User: The surface this nanobody covers is a patch of helix, strand and loop on a bacterial dinitrogenase iron-molybdenum cofactor biosynthesis domain-containing protein.

The target is: MNPLIAVTSQNRKTVTSHAGLCRKFWLYPIENGMPGERRLVELAKDESFRATPGGLPAALTGITAFISQGMGQGMLMRLQRMGVQGWITAEADPDAAVQAFLRGEASAQPEEHGPEQDHDHEDEDED

The starting binder is: EVQLLESGGGLVQAGDSLRLSCAASGRTYSIIMMGWFRQAPGKEREFVAAINFVFRSTYYADSVKGRFTISRDNAKNTVYLQMNSLKPEDTAIYYCAASVSGKIGPPSDESDYDYWGQGTQVTVSS

In silico complex, binder last:
């Protein structure tokens, strides 16, 4: 099967800054090395990364890469065990993020103390 | 930082098969490509095979096509080189290499690989 790239996009317009709570994703099939027509998928009510430990939510079955503006080392290791390439983009536009990934641009570094730490007491906005 | 450990080398007869393994440890989620290179005595190190994790594609030197197969264990941080129909000219030290950079250059270019193992000897006798 051709590569299938998921991009986190909770607001459906920009890449989500924090992968772990995102429920909406653009899926990009890659055809002849180029992105095809993207489609939006949304996790089912009872789906989440937290609800599927050690696996992928069903809506993301078949992805080969997973792109967000931020995720922790734990998420990256989880994706790797599933054979999915995690990649952290600086791009805000989902189409641009996919193009940068396919050009082989370097991933940004993961957060060492990802979303599981609790020093986030003034977290009215993630960004 | 990534560490690579090759295993599976040894002495075999021409026509035999051998499987090399390369186990990665450390920040393995950053790896985007892994490859095998080899160096025979008195020769320059040469490309053997690579697997690109982004495109899930495999690449081979002409001298090994049809005889060698590179593969990846998705559940482990390990790639394999299955070497069939071995010839005396396959005798070399085999090195595993990994790229963690965003540059996805030619798989045969040593400068695109950031981490290297210490190598494992393969000796094929007549």
């Amino acid at each position: 099967m051709n590569p299938l790239i998921a991009v986190t996009s909770q607001n459906r317009k920009t890449v989500t800054s924090h992968a772990g709570l995102c429920r909406k994703f653009w899926l990009y099939p890659i055809e002849n090395g180029m992105p095809g027509e993207r489609r939006l998928v949304e996790l089912a009510k009872d789906e989440s990364f937290r609800a599927t430990p050690g696996g992928l939510p069903a809506a993301l079955t078949g992805i080969t890469a997973f792109i967000s503006q931020g995720m922790g080392q734990g998420m990256l290791m989880r994706l790797q065990r599933m054979g999915v390439q995690g990649w952290i983009t600086a791009e805000a536009d989902p189409d641009a993020a996919v193009q940068a990934f396919l050009r082989g641009e370097a991933s940004a570094q993961p957060e060492e103390h990802g979303p599981e730490q609790d020093h986030d007491h003034e977290d009215e906005d993630e960004d | 930082e990534v560490q690579l450990l090759e295993s599976g080398g040894g002495l075999v007869q021409a026509g035999d098969s051998l499987r090399l393994s390369c186990a990665a440890s450390g920040r393995t989620y950053s790896i985007i490509m892994m490859g095998w290179f080899r160096q025979a005595p008195g020769k320059e190190r040469e490309f053997v095979a690579a697997i690109n994790f982004v495109f899930r594609s495999t690449y081979y030197a002409d001298s090994v096509k049809g005889r060698f197969t590179i593969s990846r264990d998705n559940a482990k941080n390990t790639v394999y080189l299955q070497m069939n129909s071995l010839k005396p000219e396959d005798t070399a030290i085999y090195y595993c290499a990994a790229s963690v950079s965003g540059k996805i250059g030619p798989p045969s270019d040593e400068s695109d690989y950031d981490y290297w193992g210490q190598g494992t000897q393969v000796t094929v006798s007549s």

Where do they meet?

Reply: The binder's CDR1 lies against the target helix bearing Q73, L76, M77 and Q80. CDR2 reaches target T64, F101 and L102, and CDR3 runs along target G104 and E105. Numbering is sequential along each chain, not an antibody scheme. All structures and changes in binding here are computed, and none is confirmed by measurement.

User: Does the binder still hold on as well with the swaps S30I+I104L?

Reply: Yes, about as well, by prediction. In CDR1, I30 grazes target Q85, where serine had no steady contact. In CDR3, residue 104 moves from target G104 to G33. Binder I32 and V54 gain contacts while Y29 and I31 lose some, an apparently even trade. Neither swap is kept.

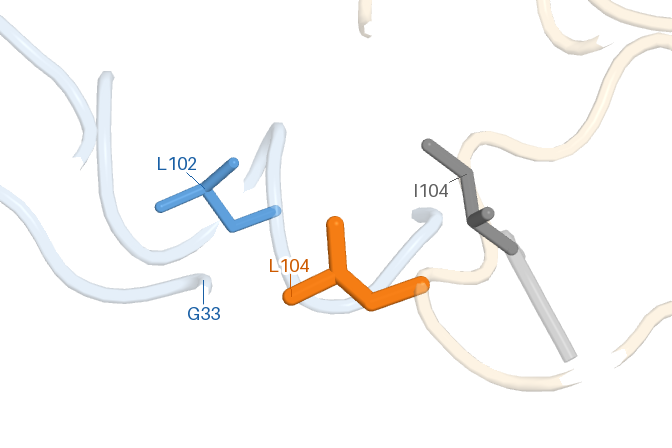
I104L near target G33 and L102, with the old side chain gray, the new one orange and target residues blue. These views use one predicted model apiece and draw its polar contacts as dashes; some don't hold up in repeat predictions, and the text doesn't count them.

User: Could Y29V+I104P cost the binder some grip?

Reply: Yes, the predicted grip loosens sharply, and no reliable pose emerges. Binder Y29 normally rests against target Q73, L76, M77 and P110, which valine is probably too short to span. Proline may also distort CDR3.

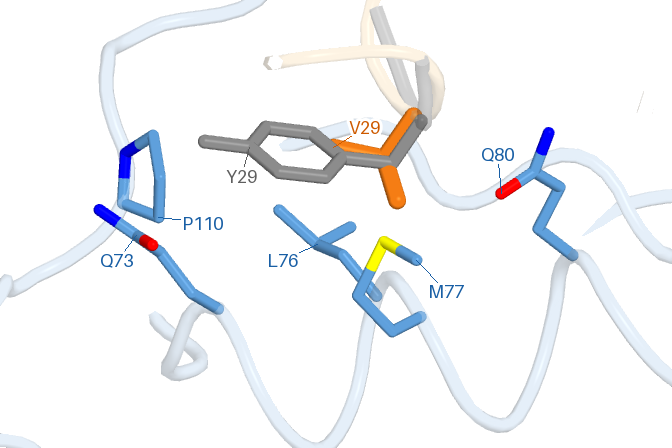
Y29V on the earlier pose, near target Q73, L76, M77 and P110.

User: Does Y29M+V54E match, exceed or fall short of the best design so far?

Reply: It falls far short in the prediction, with no dependable pose. Methionine lacks tyrosine's flat ring, and glutamate puts a charge where CDR2's V54 meets the nonpolar target F101. Either could be responsible.

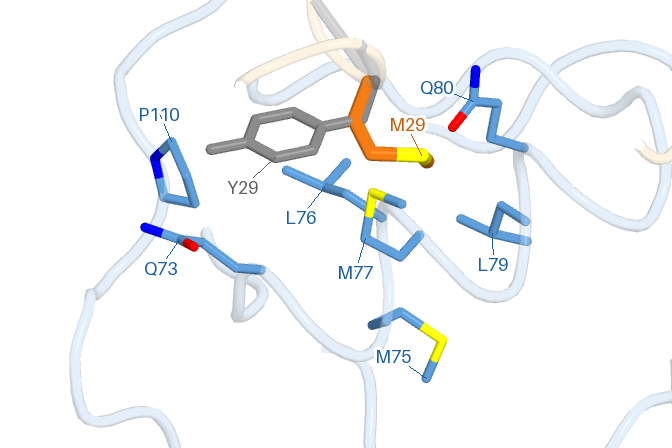
Y29M on the earlier pose, near target L76, M77 and P110.

User: Does I31Y+F53W raise, lower or preserve binding?

Reply: It lowers predicted binding, and the pose is uncertain. Binder I31 hydrogen-bonds to target Q85 through its backbone, and F53 in CDR2 only brushes that residue. Larger rings might crowd the spot.

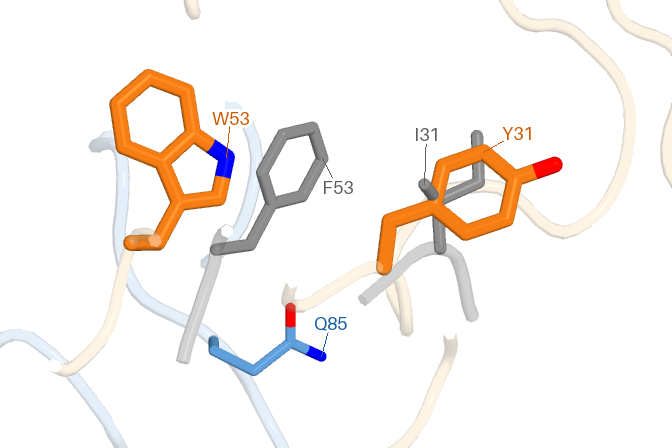
I31Y+F53W beside target Q85.

User: Does F53L+G102D hold on as well?

Reply: No, it is expected to hold far less well, and cannot be placed with confidence. Leucine alters only a light touch on target Q85. CDR3's G102, however, pairs backbones with target E105, whose negative charge could repel an aspartate.

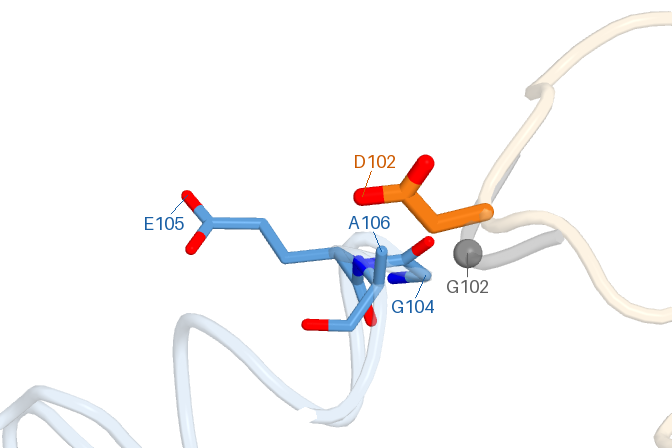
G102D on the earlier pose, near target G104, E105 and A106.

User: Could Y29T+G102D weaken the grip?

Reply: Yes, greatly, in the model, and again no pose is trustworthy. Small, polar threonine seems a poor cover for target L76 and M77, but with the aspartate also present, this step cannot separate the two.

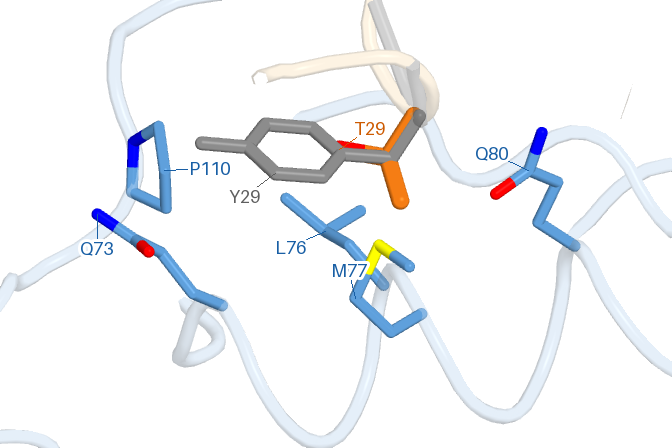
Y29T on the earlier pose, near target Q73, L76, M77 and P110.

User: Where does T28Q+K103Y stand against the best design so far?

Reply: It falls short, by prediction, without a reliable pose. Binder T28 hydrogen-bonds to target Q80, and the longer glutamine may overshoot. Binder K103 bonds to target G104 through its backbone, so the contacts say little about tyrosine's effect.

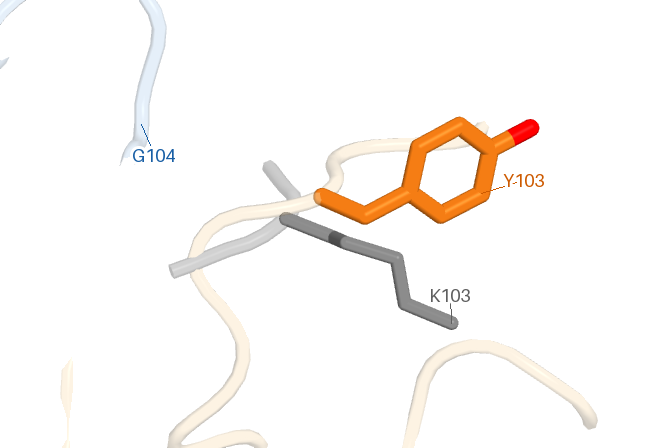
K103Y on the earlier pose, beside target G104.

User: What does R27D+I31L do to binding?

Reply: It lowers computed binding. In CDR1, R27 hydrogen-bonds to target Q109, which the shorter aspartate apparently cannot reach. L31 keeps the backbone bond to target Q85. Binder Y29 also loses target Q73, and binder I104 loses target G104.

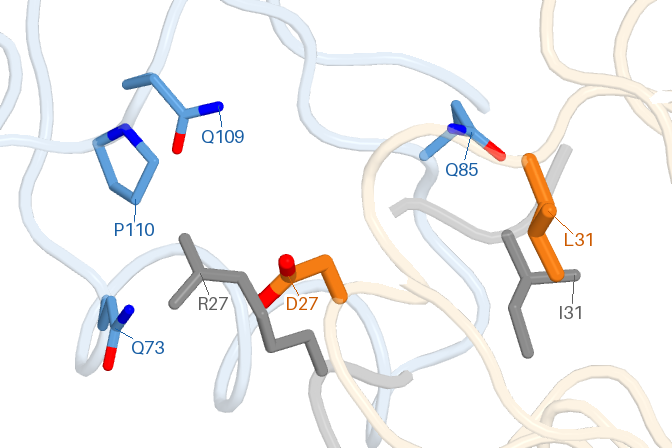
R27D+I31L with target Q73, Q85, Q109 and P110.

User: Does G102L+I104L hold on as well as before?

Reply: Yes, and far better, according to the prediction. Binder residue 102 trades its backbone bond with target E105 for leucine packing against target F101 and L102, plausibly shielding that greasy patch from water. Binder L104 leaves target G104 and lightly touches target G33 and L102.

Binder I32 and V54 gain contacts with target Q85, V54 bonds to target T64, and I31 loses its bond. Those shifts also accompany S30I+I104L, which brings no gain, so G102L is the likelier driver, though it is not tested alone. Both swaps carry forward into the new best design so far.

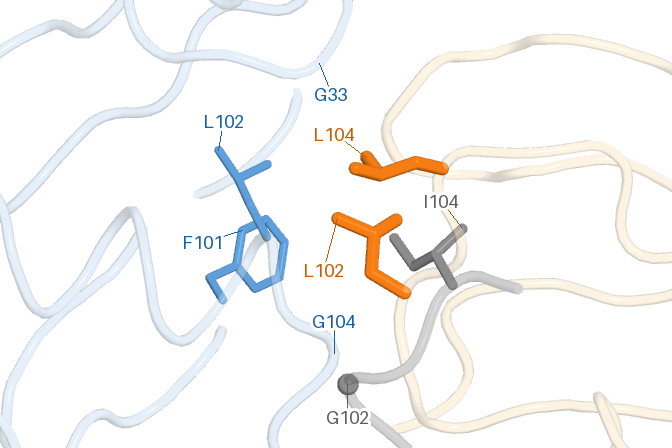
G102L+I104L with target G33, F101, L102 and G104.

User: Could Y29W+F53I cost some of that grip?

Reply: Yes, the modelled grip loosens. Binder W29 still covers target Q73, L76 and M77 but loses P110, and a backbone bond to target Q80 appears at W29 while T28's disappears. Binder I53 only skims target T64, G83 and Q85. The larger ring may seat CDR1 less well.

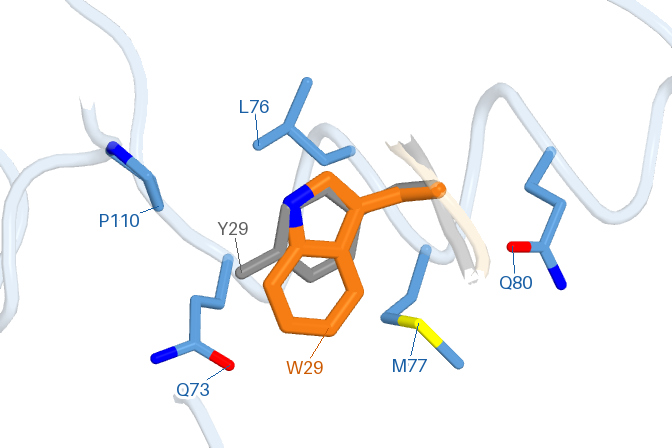
Y29W with target Q73, L76, M77, Q80 and P110.

User: Does Y29V+I32Y retain the binding of the best design so far?

Reply: No, it is predicted to fall far short. Binder V29 makes no steady contact, and T28 and R56 lose bonds to target Q80 and G83. In CDR1, Y32 keeps isoleucine's contact with target Q85 and adds F101 and a bond to G86, evidently too little to compensate.

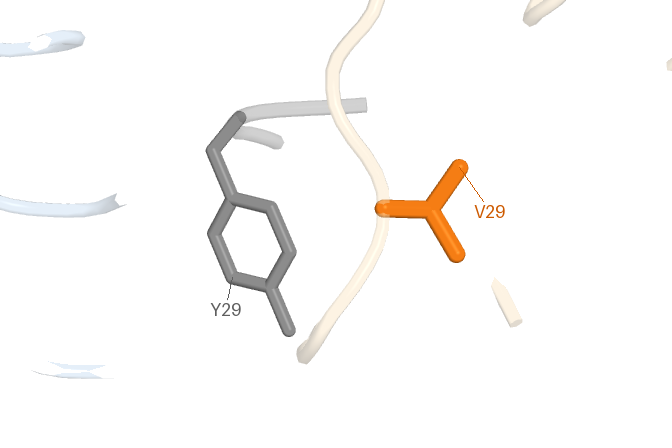
Y29V, with no target residue close enough to be drawn.

User: Does R27K+I32D move binding up or down?

Reply: Far down, by prediction, leaving no credible pose. Lysine keeps the charge of binder R27 but may miss its bond to target Q109. Aspartate replaces I32's packing against target Q85 with a charge that is probably costly to bury.

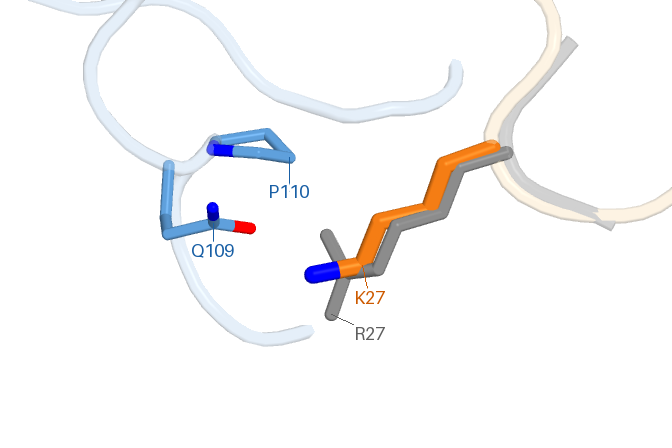
R27K on the earlier pose, near target Q109 and P110.

User: Does L102D+L104I still hold on as well?

Reply: No, the computed hold is far weaker, and the pose is unresolved. Binder residue 104 merely regains its starting isoleucine, so suspicion falls on the aspartate, which is ill suited to replace leucine against target F101 and L102.

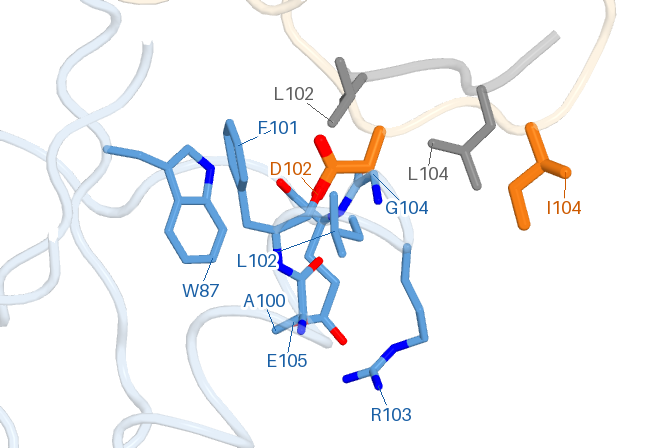
L102D+L104I on the earlier pose, near target W87, F101, L102 and E105.

User: Could Y29V+I31R loosen the grip?

Reply: Yes, severely, the prediction says, with no convincing pose. Arginine brings bulk and charge where binder I31 just grazes target Q85. Valine again removes the ring from the target helix, and it is the common thread in several large losses.

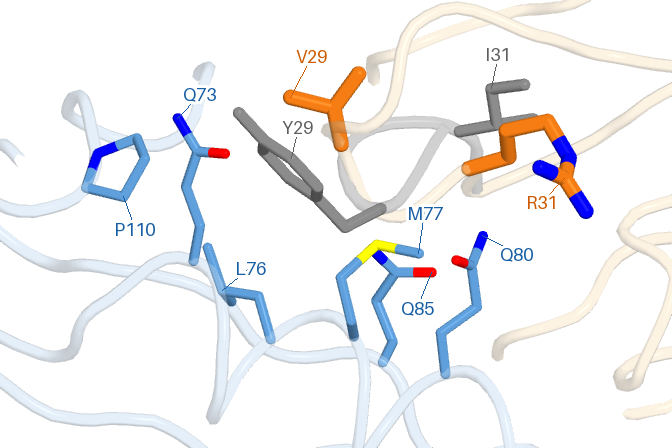
Y29V+I31R on the earlier pose, near target L76, M77, Q85 and P110.

User: How does F55L+S101R compare with the best design so far?

Reply: It exceeds it in predicted binding. In CDR2, L55 keeps phenylalanine's contact with target P3 but gives up target L102. In CDR3, R101 still lies against target G104, without serine's hydrogen bond. Binder L104 settles more firmly on target G33, and framework N74 leaves target G83. These contacts do not clearly explain the gain or assign it to either swap. Both carry forward.

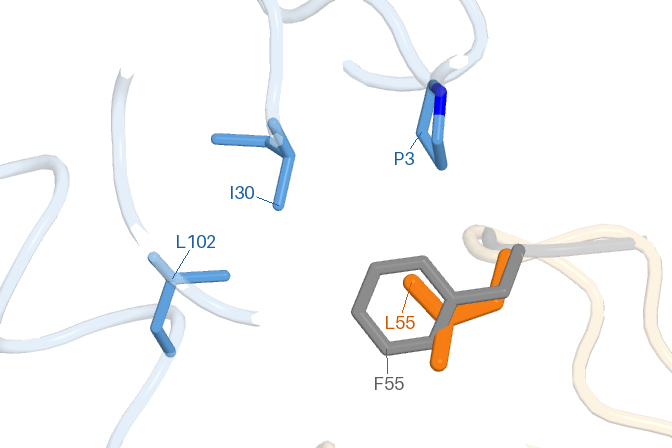
F55L with target P3, I30 and L102.

User: Does I32H+V54L raise, lower or preserve binding?

Reply: It lowers expected binding steeply. Binder H32 hydrogen-bonds to target Q85 instead of packing against it. L54 keeps target F101 and reaches P3, but loses Q85 and the backbone bond to T64. Binder Y29's bond to target Q85 also goes, suggesting that larger residues disturb the fit along this strand.

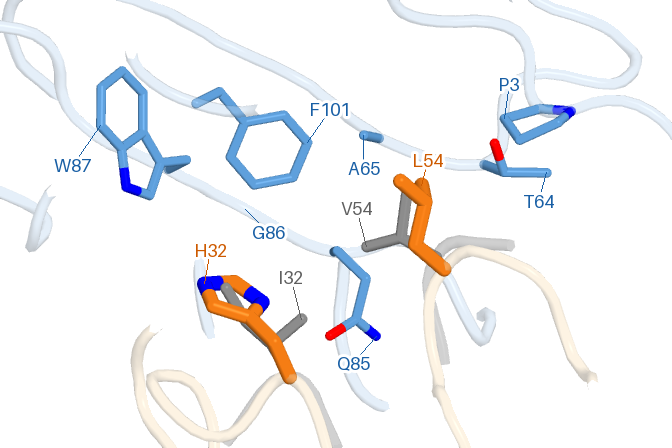
I32H+V54L with target P3, T64, Q85 and F101.

User: Does V54T+L104H hold on as well?

Reply: No, far less well in the model. Binder T54 keeps target T64 and F101 but loses Q85. H104 keeps target G33 and L102 and adds a bond to the latter's backbone, while binder R101 loses target G104. Such modest changes hardly explain the drop, though burying polar groups may contribute.

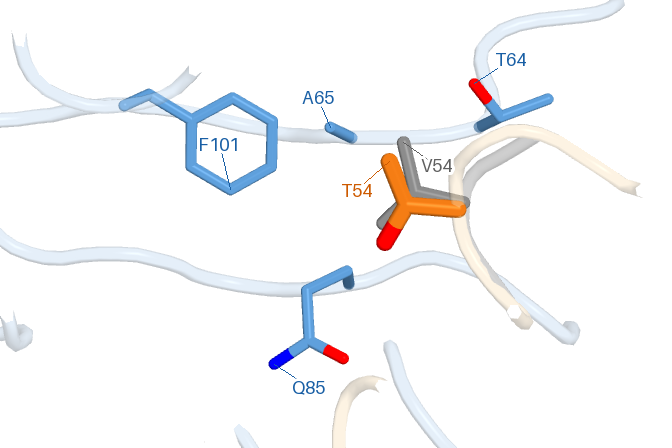
V54T with target T64, A65, Q85 and F101.

User: Could Y29I+L102F cost the binder some grip?

Reply: Yes, a great deal, by prediction. Binder I29 touches target L76 and M77 but loses Q73, P110 and the bond to Q85. Binder T28 and framework N77 lose their bonds to target Q80. Binder F102 keeps leucine's partners, so the damage probably comes from CDR1.

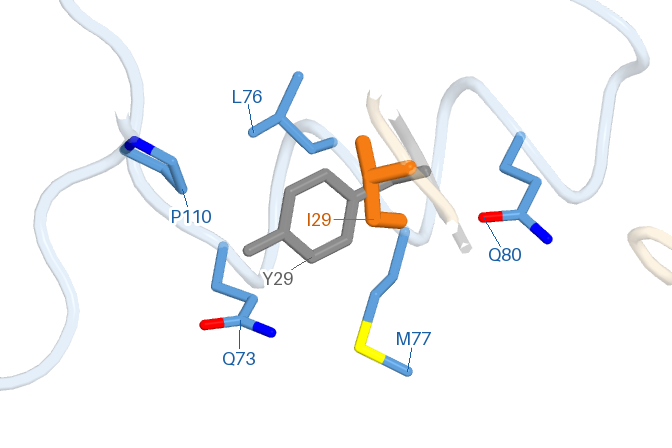
Y29I with target Q73, L76, M77, Q80 and P110.

User: Which design comes out best overall?

Reply: The one carrying F55L+S101R+G102L+I104L, which has a confidently modelled interface and is predicted to bind far better than the start.

Its sequence is: EVQLLESGGGLVQAGDSLRLSCAASGRTYSIIMMGWFRQAPGKEREFVAAINFVLRSTYYADSVKGRFTISRDNAKNTVYLQMNSLKPEDTAIYYCAASVRLKLGPPSDESDYDYWGQGTQVTVSS

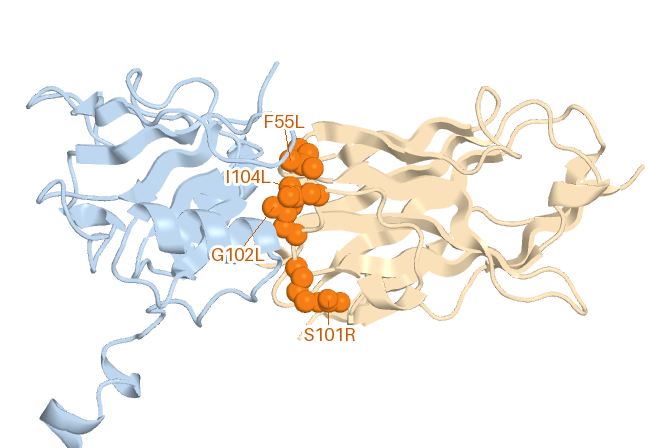
The final complex, with the target pale blue, the binder pale orange and the changed side chains as orange spheres.

User: What does this target want from a binder?

Reply: The predictions favor two nonpolar anchors: tyrosine at binder position 29, across target Q73, L76, M77 and P110, and leucine at binder 102, against target F101 and L102. Around them, they favor compact nonpolar side chains, with binder I32 and V54 on target Q85, L55 on P3 and L104 on G33. Binder R27 supplies a hydrogen bond to target Q109, T28 and N77 bond to Q80, and R101 fits beside G104.

Since the swaps come in pairs, individual effects remain inferences. The predictions nonetheless argue against replacing binder Y29, placing acids at 27, 32, 54 or 102, or trading the nonpolar packing at 32, 54 and 104 for polar groups, even when a new hydrogen bond forms.